Target, a helix-turn-helix protein from Cytophagales (possibly a single domain of it): MPFRLWLVFLQGISLLELMEDKEIITAYGKLLKEYRERLNLSQEALADLIDSHPTHISRLENGHKQPTLVTIFKLAAALDLKPEGYIKAISESLRKE

Starting antibody Fv, with heavy (H:) and light (L:) chains each numbered sequentially: VH: QVQLLESGGGLVQPGGSLRLSCAASGFLIYLRVLSWVRQAPGKGLEWVSGIGPSPNDIYYADSVKGRFTISRDNSKNTLYLQMNSLRAEDTAVYYCARPHSVTNIKSGLSYWGQGTLVTVSS VL: QSVLTQPPSASGTPGQRVTISCSGSSSNIGGNDVSWYQQLPGTAPKLLIYKNDRRLSGVPDRFSGSKSGTSASLAISGLQSEDEADYYCSAWDSSLNAGVFGGGTKLTVL

Here is the predicted structure of the unmutated complex.
């Protein structure tokens, strides 16, 4: 949760590092939602493709959970995308600010 | 768009061999489970074989074990079925199919090719 | 010989509800999800229902599936002439370690 930034700061982790992690996680979630909606898939339908739960998809899309590498590959496969294309799209989104 | 295109069917004598190919487009086969299903003329569907991303995810129906070999070539995005020691009862249209789930071979088959006919006759 | 048992035929008139049964065992339907396929003459099968009761995207809502114990059922409400086809059930069989199909049901729309 964002309210834990103060505790992390006390542990010597800079606020800038936490902001960058949040930006990457948020960009991933926005792109996941865009790709899912382009295919007219509900969160439940996408979750079914990877044997997951719709709340997991929701948390990823809303930036509340960082995807594992395995999850990134499974969701790319479910959307019929190349995994590297997904990473490229995230990087491009972040560069545009 | 996802497409599966079978090829390599034809006429072969009993005891002969044939290799079927399934060219995939619109997705990467190394990320998915895949299956072969056959249908003898005028008959029902019979599941034949399945393969997953892991080397240990290879499955065969009892009717083809020891005679058929499923494989894939990820660089060509192509699934294969090597059929040896063919019998008259192997005569069928062979379909390449993709399970709905990304990794679960047990899920229903949401994409099918057009099929390729194999005829085993003297 | 199919592992799953379906009636060989079924019939109905337009507007009726028709059900197609699928009987299996604890090693297949009892422990694994059921799928249903429609096959029109001269074409590849088409997935209608997966995970017992979930319609694939684009399948009309007049098709529904259910499962109880070692049996499953496909129901078609508001029967239409284009529903005339062969219908197959399928499940994984854990003892065979393979997929299995029913023998198929030819549905005639009178």
């Amino acid at each position: 949760m964002p309210f834990r930034l103060w505790l992390v700061f006390l542990q010597g982790i800079s606020l800038l590092e936490l902001m960058e992690d949040k930006e990457i996680i948020t960009a991933y979630g926005k792109l996941l939602k865009e790709y899912r909606e382009r295919l007219n898939l509900s969160q439940e339908a996408l979750a079914d493709l990877i044997d997951s739960h719709p709340t997991h998809i929701s948390r990823l899309e809303n930036g509340h959970k960082q995807p594992t590498l395995v999850t990134i590959f499974k969701l790319a496969a479910a959307l019929d995308l190349k995994p590297e294309g997904y990473i490229k799209a995230i990087s491009e989104s972040l560069r545009k600010e | 768009q996802v497409q599966l295109l079978e090829s390599g069917g034809g006429l072969v004598q009993p005891g002969g061999s044939l290799r079927l190919s399934c060219a995939a487009s619109g997705f990467l086969i190394y990320l998915r489970v895949l299956s072969w299903v056959r249908q003898a003329p005028g008959k029902g569907l019979e599941w034949v074989s399945g393969i997953g991303p892991s080397p240990n995810d290879i499955y065969y129906a009892d009717s083809v074990k020891g005679r058929f070999t499923i494989s894939r070539d990820n660089s060509k995005n192509t699934l294969y079925l090597q059929m040896n020691s063919l019998r008259a009862e192997d005569t069928a249209v062979y379909y390449c199919a993709r399970p709905h789930s990304v990794t679960n071979i047990k899920s229903g088959l949401s994409y099918w090719g057009q099929g390729t006919l194999v005829t085993v006759s003297s | 010989q199919s592992v799953l048992t379906q009636p060989p035929s079924a019939s109905g008139t337009p507007g009726q509800r028709v059900t197609i049964s699928c009987s299996g065992s604890s090693s297949n339907i009892g422990g694994n999800d059921v799928s249903w396929y429609q096959q029109l003459p001269g074409t590849a099968p088409k997935l209608l229902i997966y995970k017992n009761d979930r319609r694939l995207s684009g399948v009309p809502d007049r098709f529904s599936g259910s499962k109880s114990g070692t049996s499953a059922s496909l129901a078609i409400s508001g029967l239409q002439s284009e529903d005339e086809a062969d219908y197959y059930c399928s499940a994984w069989d854990s003892s065979l370690n393979a997929g299995v199909f029913g023998g198929g049901t030819k549905l005639t729309v009178l």

All structures, and all judgements of how a change affects binding, come from computation rather than measurement.

## Variant 1

H:Val102Tyr sharply reduces predicted binding. In the starting design, this CDR-H3 valine packs against the target's Ala77 and Ala78, while its backbone hydrogen-bonds to that of target Leu49 (residues without a prefix are the target's throughout). The tyrosine variant has no reliable pose, suggesting that the site cannot accommodate an aromatic ring.

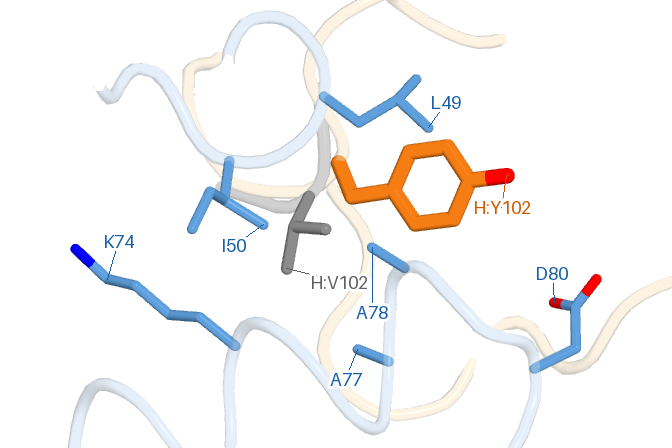
H:Val102Tyr near Leu49, Ala77 and Ala78, with the old side chain gray, the new one orange and target residues blue. Here and below, any dashes link polar atoms that lie close in one sampled model; some don't hold up in repeat predictions, and the text doesn't count them.

## Variant 2

With H:His100Leu + H:Val102Trp, the modelled interface deteriorates severely. H:His100, also in CDR-H3, originally rests against Leu49, but the variant cannot be placed with confidence. Tryptophan plausibly repeats the crowding suspected for tyrosine, although the pair does not isolate either substitution.

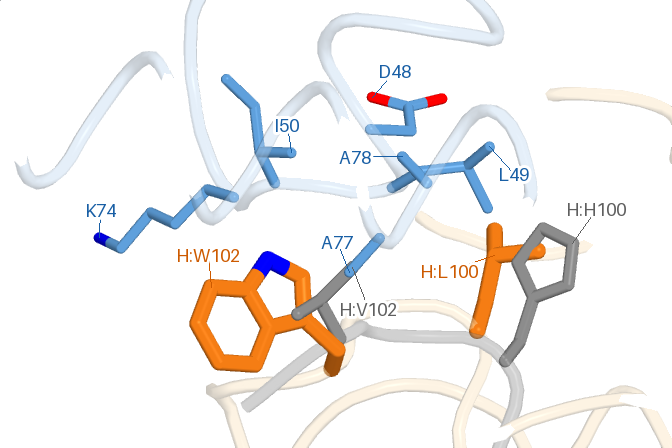
H:His100Leu + H:Val102Trp with Asp48, Leu49, Ala77 and Ala78.

## Variant 3

H:Arg98Leu + L:Tyr50Arg underperforms in silico. Leucine forfeits the salt bridge from CDR-H3 to Asp80. At framework position L:50, arginine still packs on Asp48 and replaces a hydrogen bond with a salt bridge. CDR-H1 also shifts, gaining contacts through H:Tyr30 but losing its hold on Ala77. The new charge pair apparently does not offset these losses.

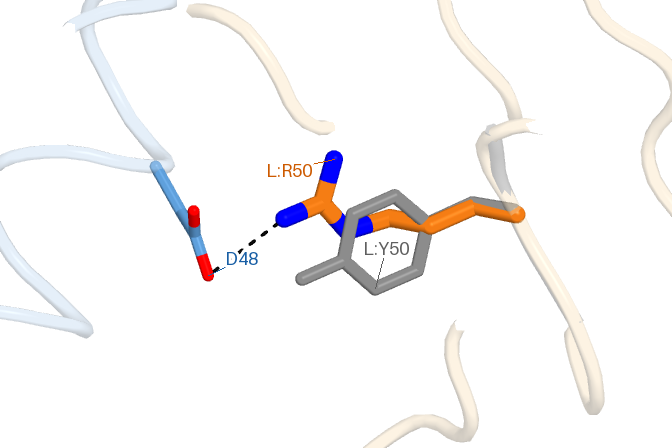
L:Tyr50Arg beside Asp48, with the old binder superposed on the new pose.

## Variant 4

Computed binding goes down with H:Phe27Ile + L:Arg54Glu. In CDR-H1, isoleucine packs against Asp80, which phenylalanine only grazed. In CDR-L2, glutamate loses the arginine's packing and salt bridge with Asp48. Placing a negative charge near this carboxylate is the likelier cause of the decline.

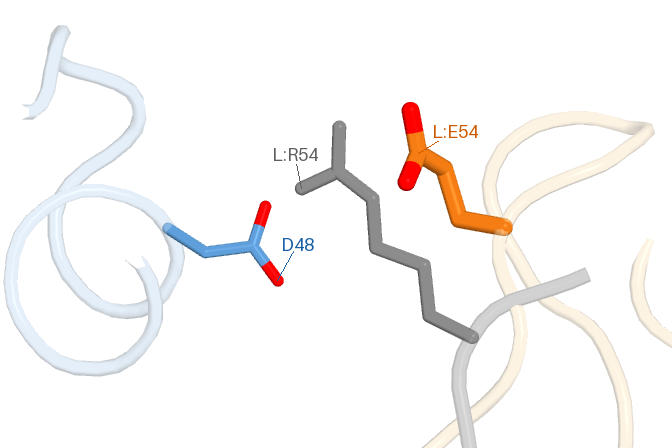
L:Arg54Glu and target Asp48.

## Variant 5

H:Ser101Arg is less likely to bind, by the model. The CDR-H3 serine hydrogen-bonds to Asp51, whereas arginine forms a salt bridge with it, packs on it and Leu49, and hydrogen-bonds to the Asp48 backbone. These richer contacts do not explain the result. The starting design remains the current lead.

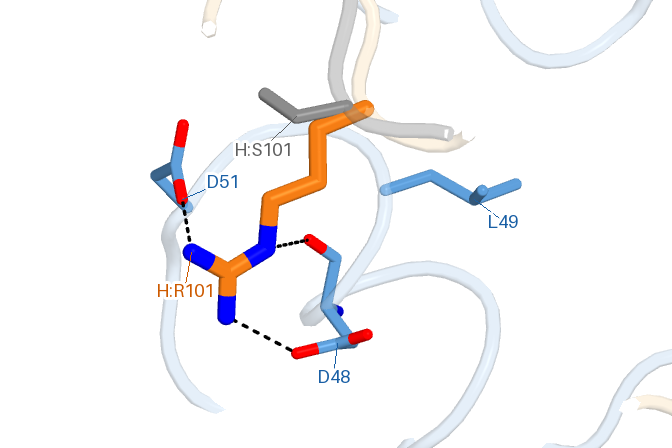
H:Ser101Arg with Asp48, Leu49 and Asp51.

## Variant 6

L:Leu56Gln + L:Ser57Leu improves predicted binding and becomes the current lead. Neither original CDR-L2 residue touches the target consistently, nor does the new glutamine. L:Leu57, however, packs against Asn40 in a target loop. The longer side chain may help by extending the interface, though its effect cannot be separated from the glutamine's.

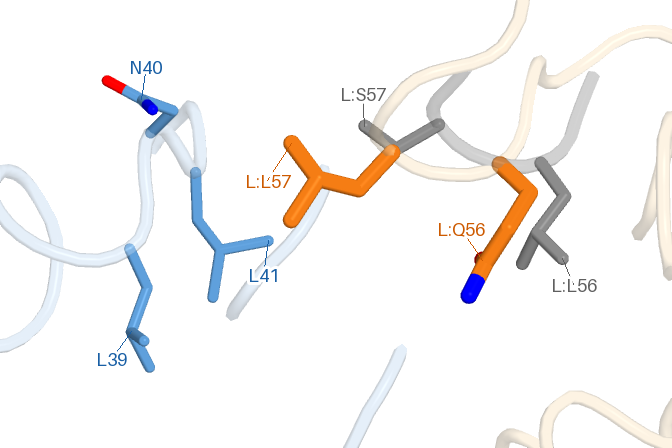
L:Leu56Gln + L:Ser57Leu near Leu39, Asn40 and Leu41.

## Variant 7

The modelled interface improves with H:Leu28Pro + H:Ile29Ser, and both substitutions are carried forward. Packing at H:28 moves from Lys82 to Leu81, while H:29 makes no stable contact before or after. Proline may stiffen CDR-H1 in a useful shape, but the serine could also contribute indirectly.

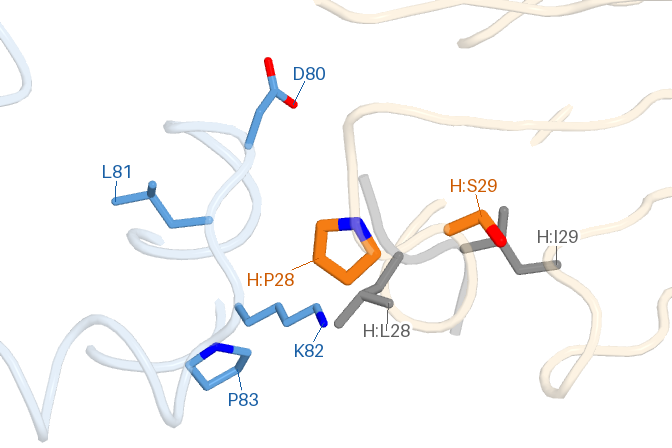
H:Leu28Pro + H:Ile29Ser beside Asp80, Leu81 and Lys82.

## Variant 8

H:Arg32Met + H:Ser101Arg falls far behind the current lead in silico, with no dependable pose. In the lead, H:Arg32 of CDR-H1 hydrogen-bonds to the Ala77 backbone and forms a salt bridge with Asp80. Methionine can supply neither interaction, which probably compounds the penalty already seen for replacing H:Ser101 with arginine.

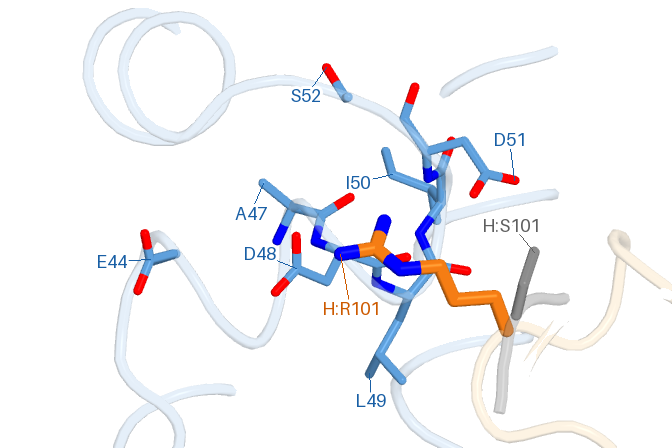
H:Ser101Arg near Asp48, Leu49 and Asp51, with the variant superposed on the earlier design's pose.

## Variant 9

Predicted binding drops steeply with H:Pro28Thr + H:Arg98Leu. The pair removes the proline that packs on Leu81 and an arginine that pairs with Asp80, and no convincing complex emerges. Both face the same target loop, so weakening them together may undo that side of the interface.

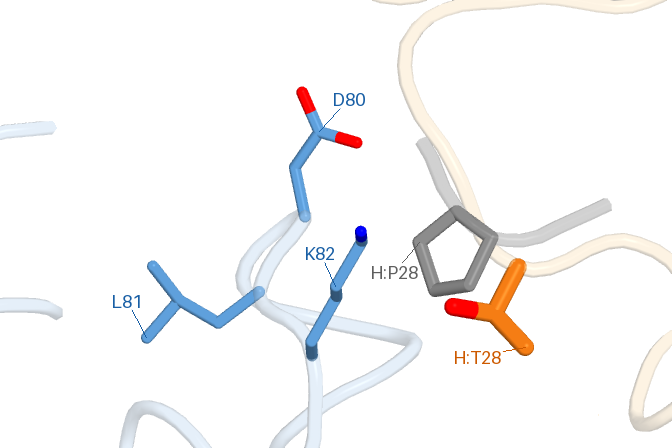
H:Pro28Thr with Asp80, Leu81 and Lys82.

## Variant 10

H:Pro28Thr + L:Arg54Tyr lowers computed binding. Threonine only brushes Leu81 and Lys82. In the current lead, L:Arg54 forms salt bridges with Glu44 and Asp48, whereas neutral tyrosine scarcely reaches Glu44. L:Tyr50 and L:Leu57 also lose their packing. New contacts from H:Leu31 to Phe73 and H:His100 to Asp48 seem insufficient to compensate.

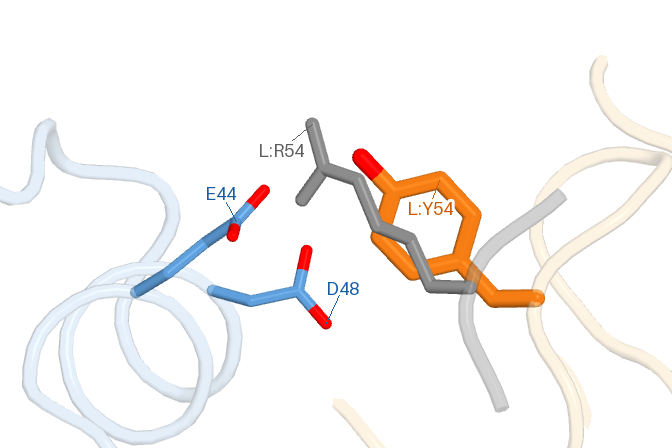
L:Arg54Tyr with Glu44 and Asp48.

## Variant 11

H:Arg98Pro is much less likely to bind, by the model, and yields no trustworthy pose. Proline cannot keep the salt bridge to Asp80 and may also distort the base of CDR-H3. Since both variants with leucine here also declined, the positive charge probably matters.

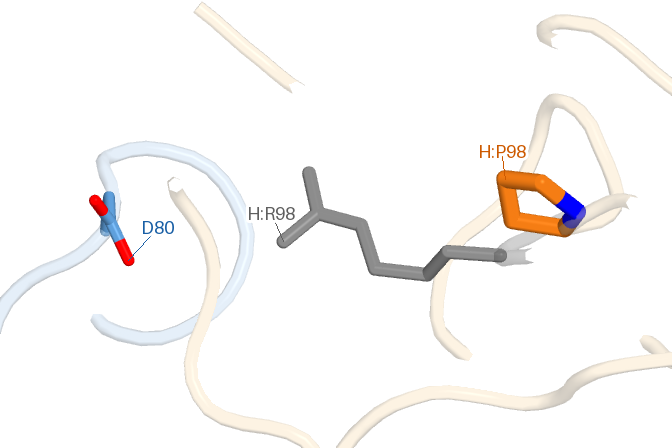
H:Arg98Pro and target Asp80.

## Variant 12

The modelled interface deteriorates markedly with H:Tyr30Arg + L:Leu57Thr. In CDR-H1, arginine merely skims Pro83 and Glu84, as tyrosine did, and forms no salt bridge. The shorter threonine trades packing on Asn40 for glancing contact with Asn40 and Leu41, and L:Lys51 stops packing on Asp48. These modest changes only partly explain so large a decline.

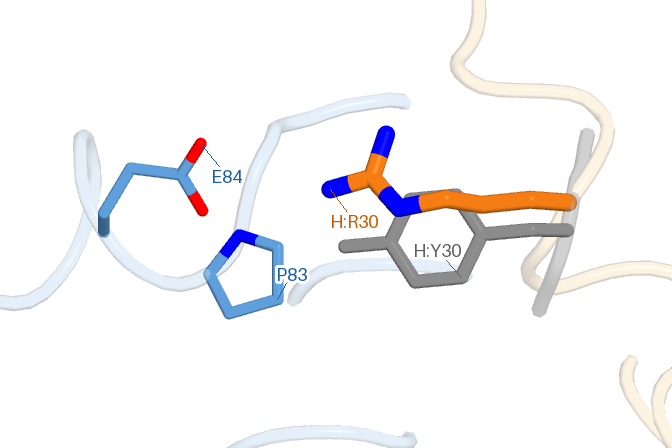
H:Tyr30Arg near Pro83 and Glu84.

## Variant 13

H:Asn104Arg + L:Arg54Tyr greatly reduces predicted binding. In CDR-H3, arginine turns a marginal contact with Asp51 into packing and a salt bridge. Tyrosine again gives up the salt bridges to Glu44 and Asp48, and L:Tyr50 no longer packs on Asp48. A charge pair at Asp51 apparently cannot replace those on the acidic helix, and the new arginine may carry its own cost.

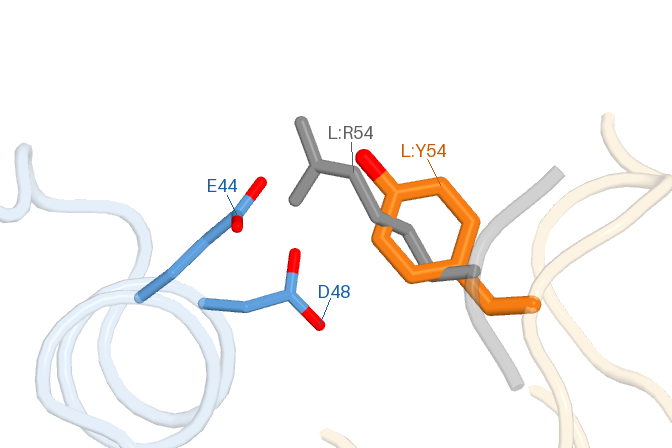
L:Arg54Tyr beside Glu44 and Asp48.

## Variant 14

With H:Leu31Ile + L:Arg54Glu, computed binding goes down substantially and the pose becomes uncertain. H:Leu31 in CDR-H1 packs on Ala77 and Pro83, where a differently branched side chain may fit less well. Glutamate at L:54 would face the like charges of Glu44 and Asp48. Either substitution could contribute.

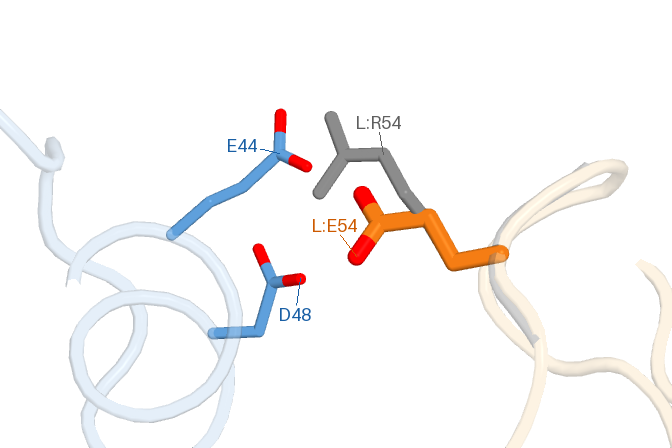
L:Arg54Glu near Glu44 and Asp48, with the variant superposed on the earlier design's pose.

## Variant 15

H:Arg32Ser underperforms badly in silico, leaving no credible pose. Serine is uncharged and probably too short to reproduce the arginine's bonds to Asp80 and the Ala77 backbone. This single substitution supports the importance of H:Arg32 suggested by variant 8.

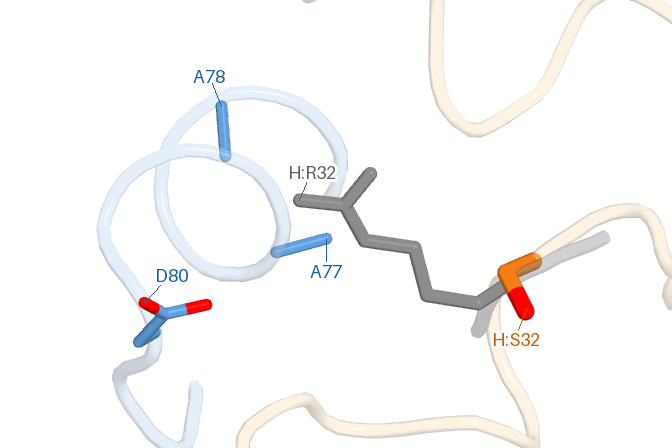
H:Arg32Ser with Ala77, Ala78 and Asp80.

## Variant 16

Predicted binding is strongly reduced by H:Val102Ser, and the model cannot settle on a pose. Serine could in principle retain the backbone hydrogen bond to Leu49, but offers little nonpolar surface to Ala77 and Ala78. Together with the aromatic variants, this suggests a site that needs a compact hydrophobic side chain.

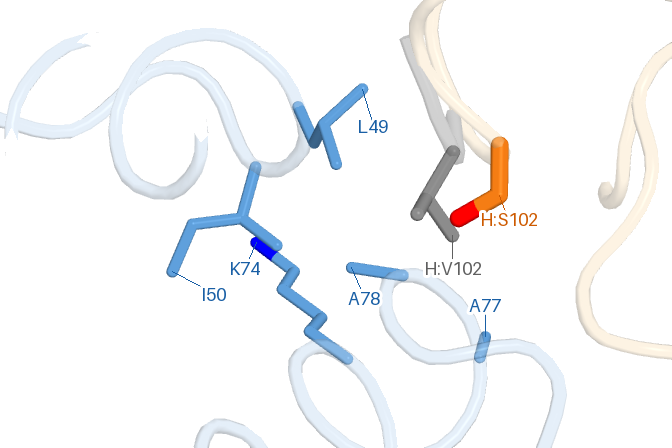
H:Val102Ser near Leu49, Ala77 and Ala78, with the variant superposed on the earlier design's pose.

## Variant 17

H:His100Leu raises computed binding and becomes the current lead. Histidine packs on Asp48 and Leu49, whereas leucine packs on Leu49 alone, and L:Arg54 gains packing against Asp48. An aliphatic side chain plausibly suits Leu49 better. In hindsight, tryptophan is the probable cause of the decline in variant 2.

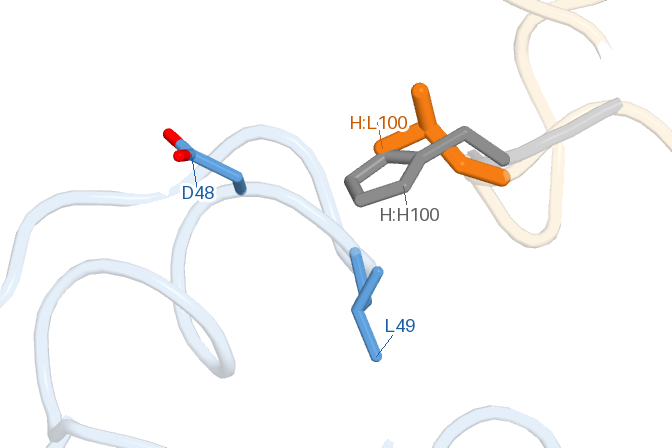
H:His100Leu beside Asp48 and Leu49.

## Final design

The best design overall carries H:Leu28Pro + H:Ile29Ser + H:His100Leu + L:Leu56Gln + L:Ser57Leu. It far outperforms the starting design in silico, and its interface is predicted with confidence.

Final sequence: VH: QVQLLESGGGLVQPGGSLRLSCAASGFPSYLRVLSWVRQAPGKGLEWVSGIGPSPNDIYYADSVKGRFTISRDNSKNTLYLQMNSLRAEDTAVYYCARPLSVTNIKSGLSYWGQGTLVTVSS VL: QSVLTQPPSASGTPGQRVTISCSGSSSNIGGNDVSWYQQLPGTAPKLLIYKNDRRQLGVPDRFSGSKSGTSASLAISGLQSEDEADYYCSAWDSSLNAGVFGGGTKLTVL

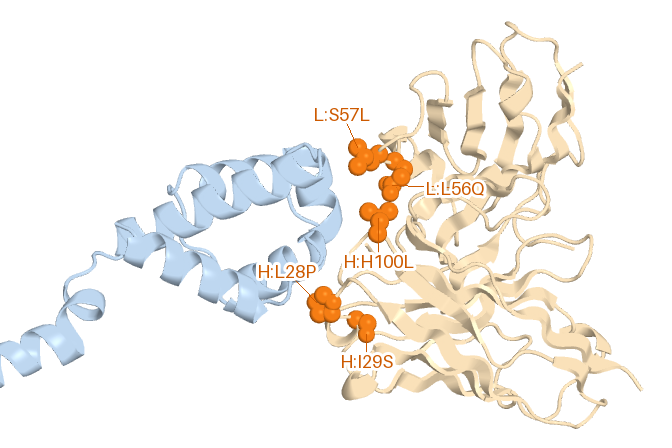
The final complex, with the target pale blue, the binder pale orange and side chains that differ from the start shown as orange spheres.

The predictions favor a compact hydrophobic center flanked by basic residues. Valine at H:102 covers Ala77 and Ala78 and bonds to the Leu49 backbone, with leucines at H:100 and H:31 packing on Leu49 and on Ala77 and Pro83, respectively. On one side, H:Arg32 and H:Arg98 pair with Asp80. On the other, L:Arg54 engages Glu44 and Asp48, supported at Asp48 by L:Lys51 and L:Tyr50. A small hydrogen-bonding serine at H:101 suits Asp51. At the edges, H:Pro28 against Asp80 and Leu81 and L:Leu57 against Asn40 are favored, although each arrived with a partner substitution.

The same predictions argue against aromatic or small polar residues at H:102, and against replacing the arginines at H:32, H:98 or L:54, though the last was never changed alone. Extra positive charge is no general remedy for this acidic surface: every variant that introduced an arginine lowered predicted binding, even when it formed a new salt bridge.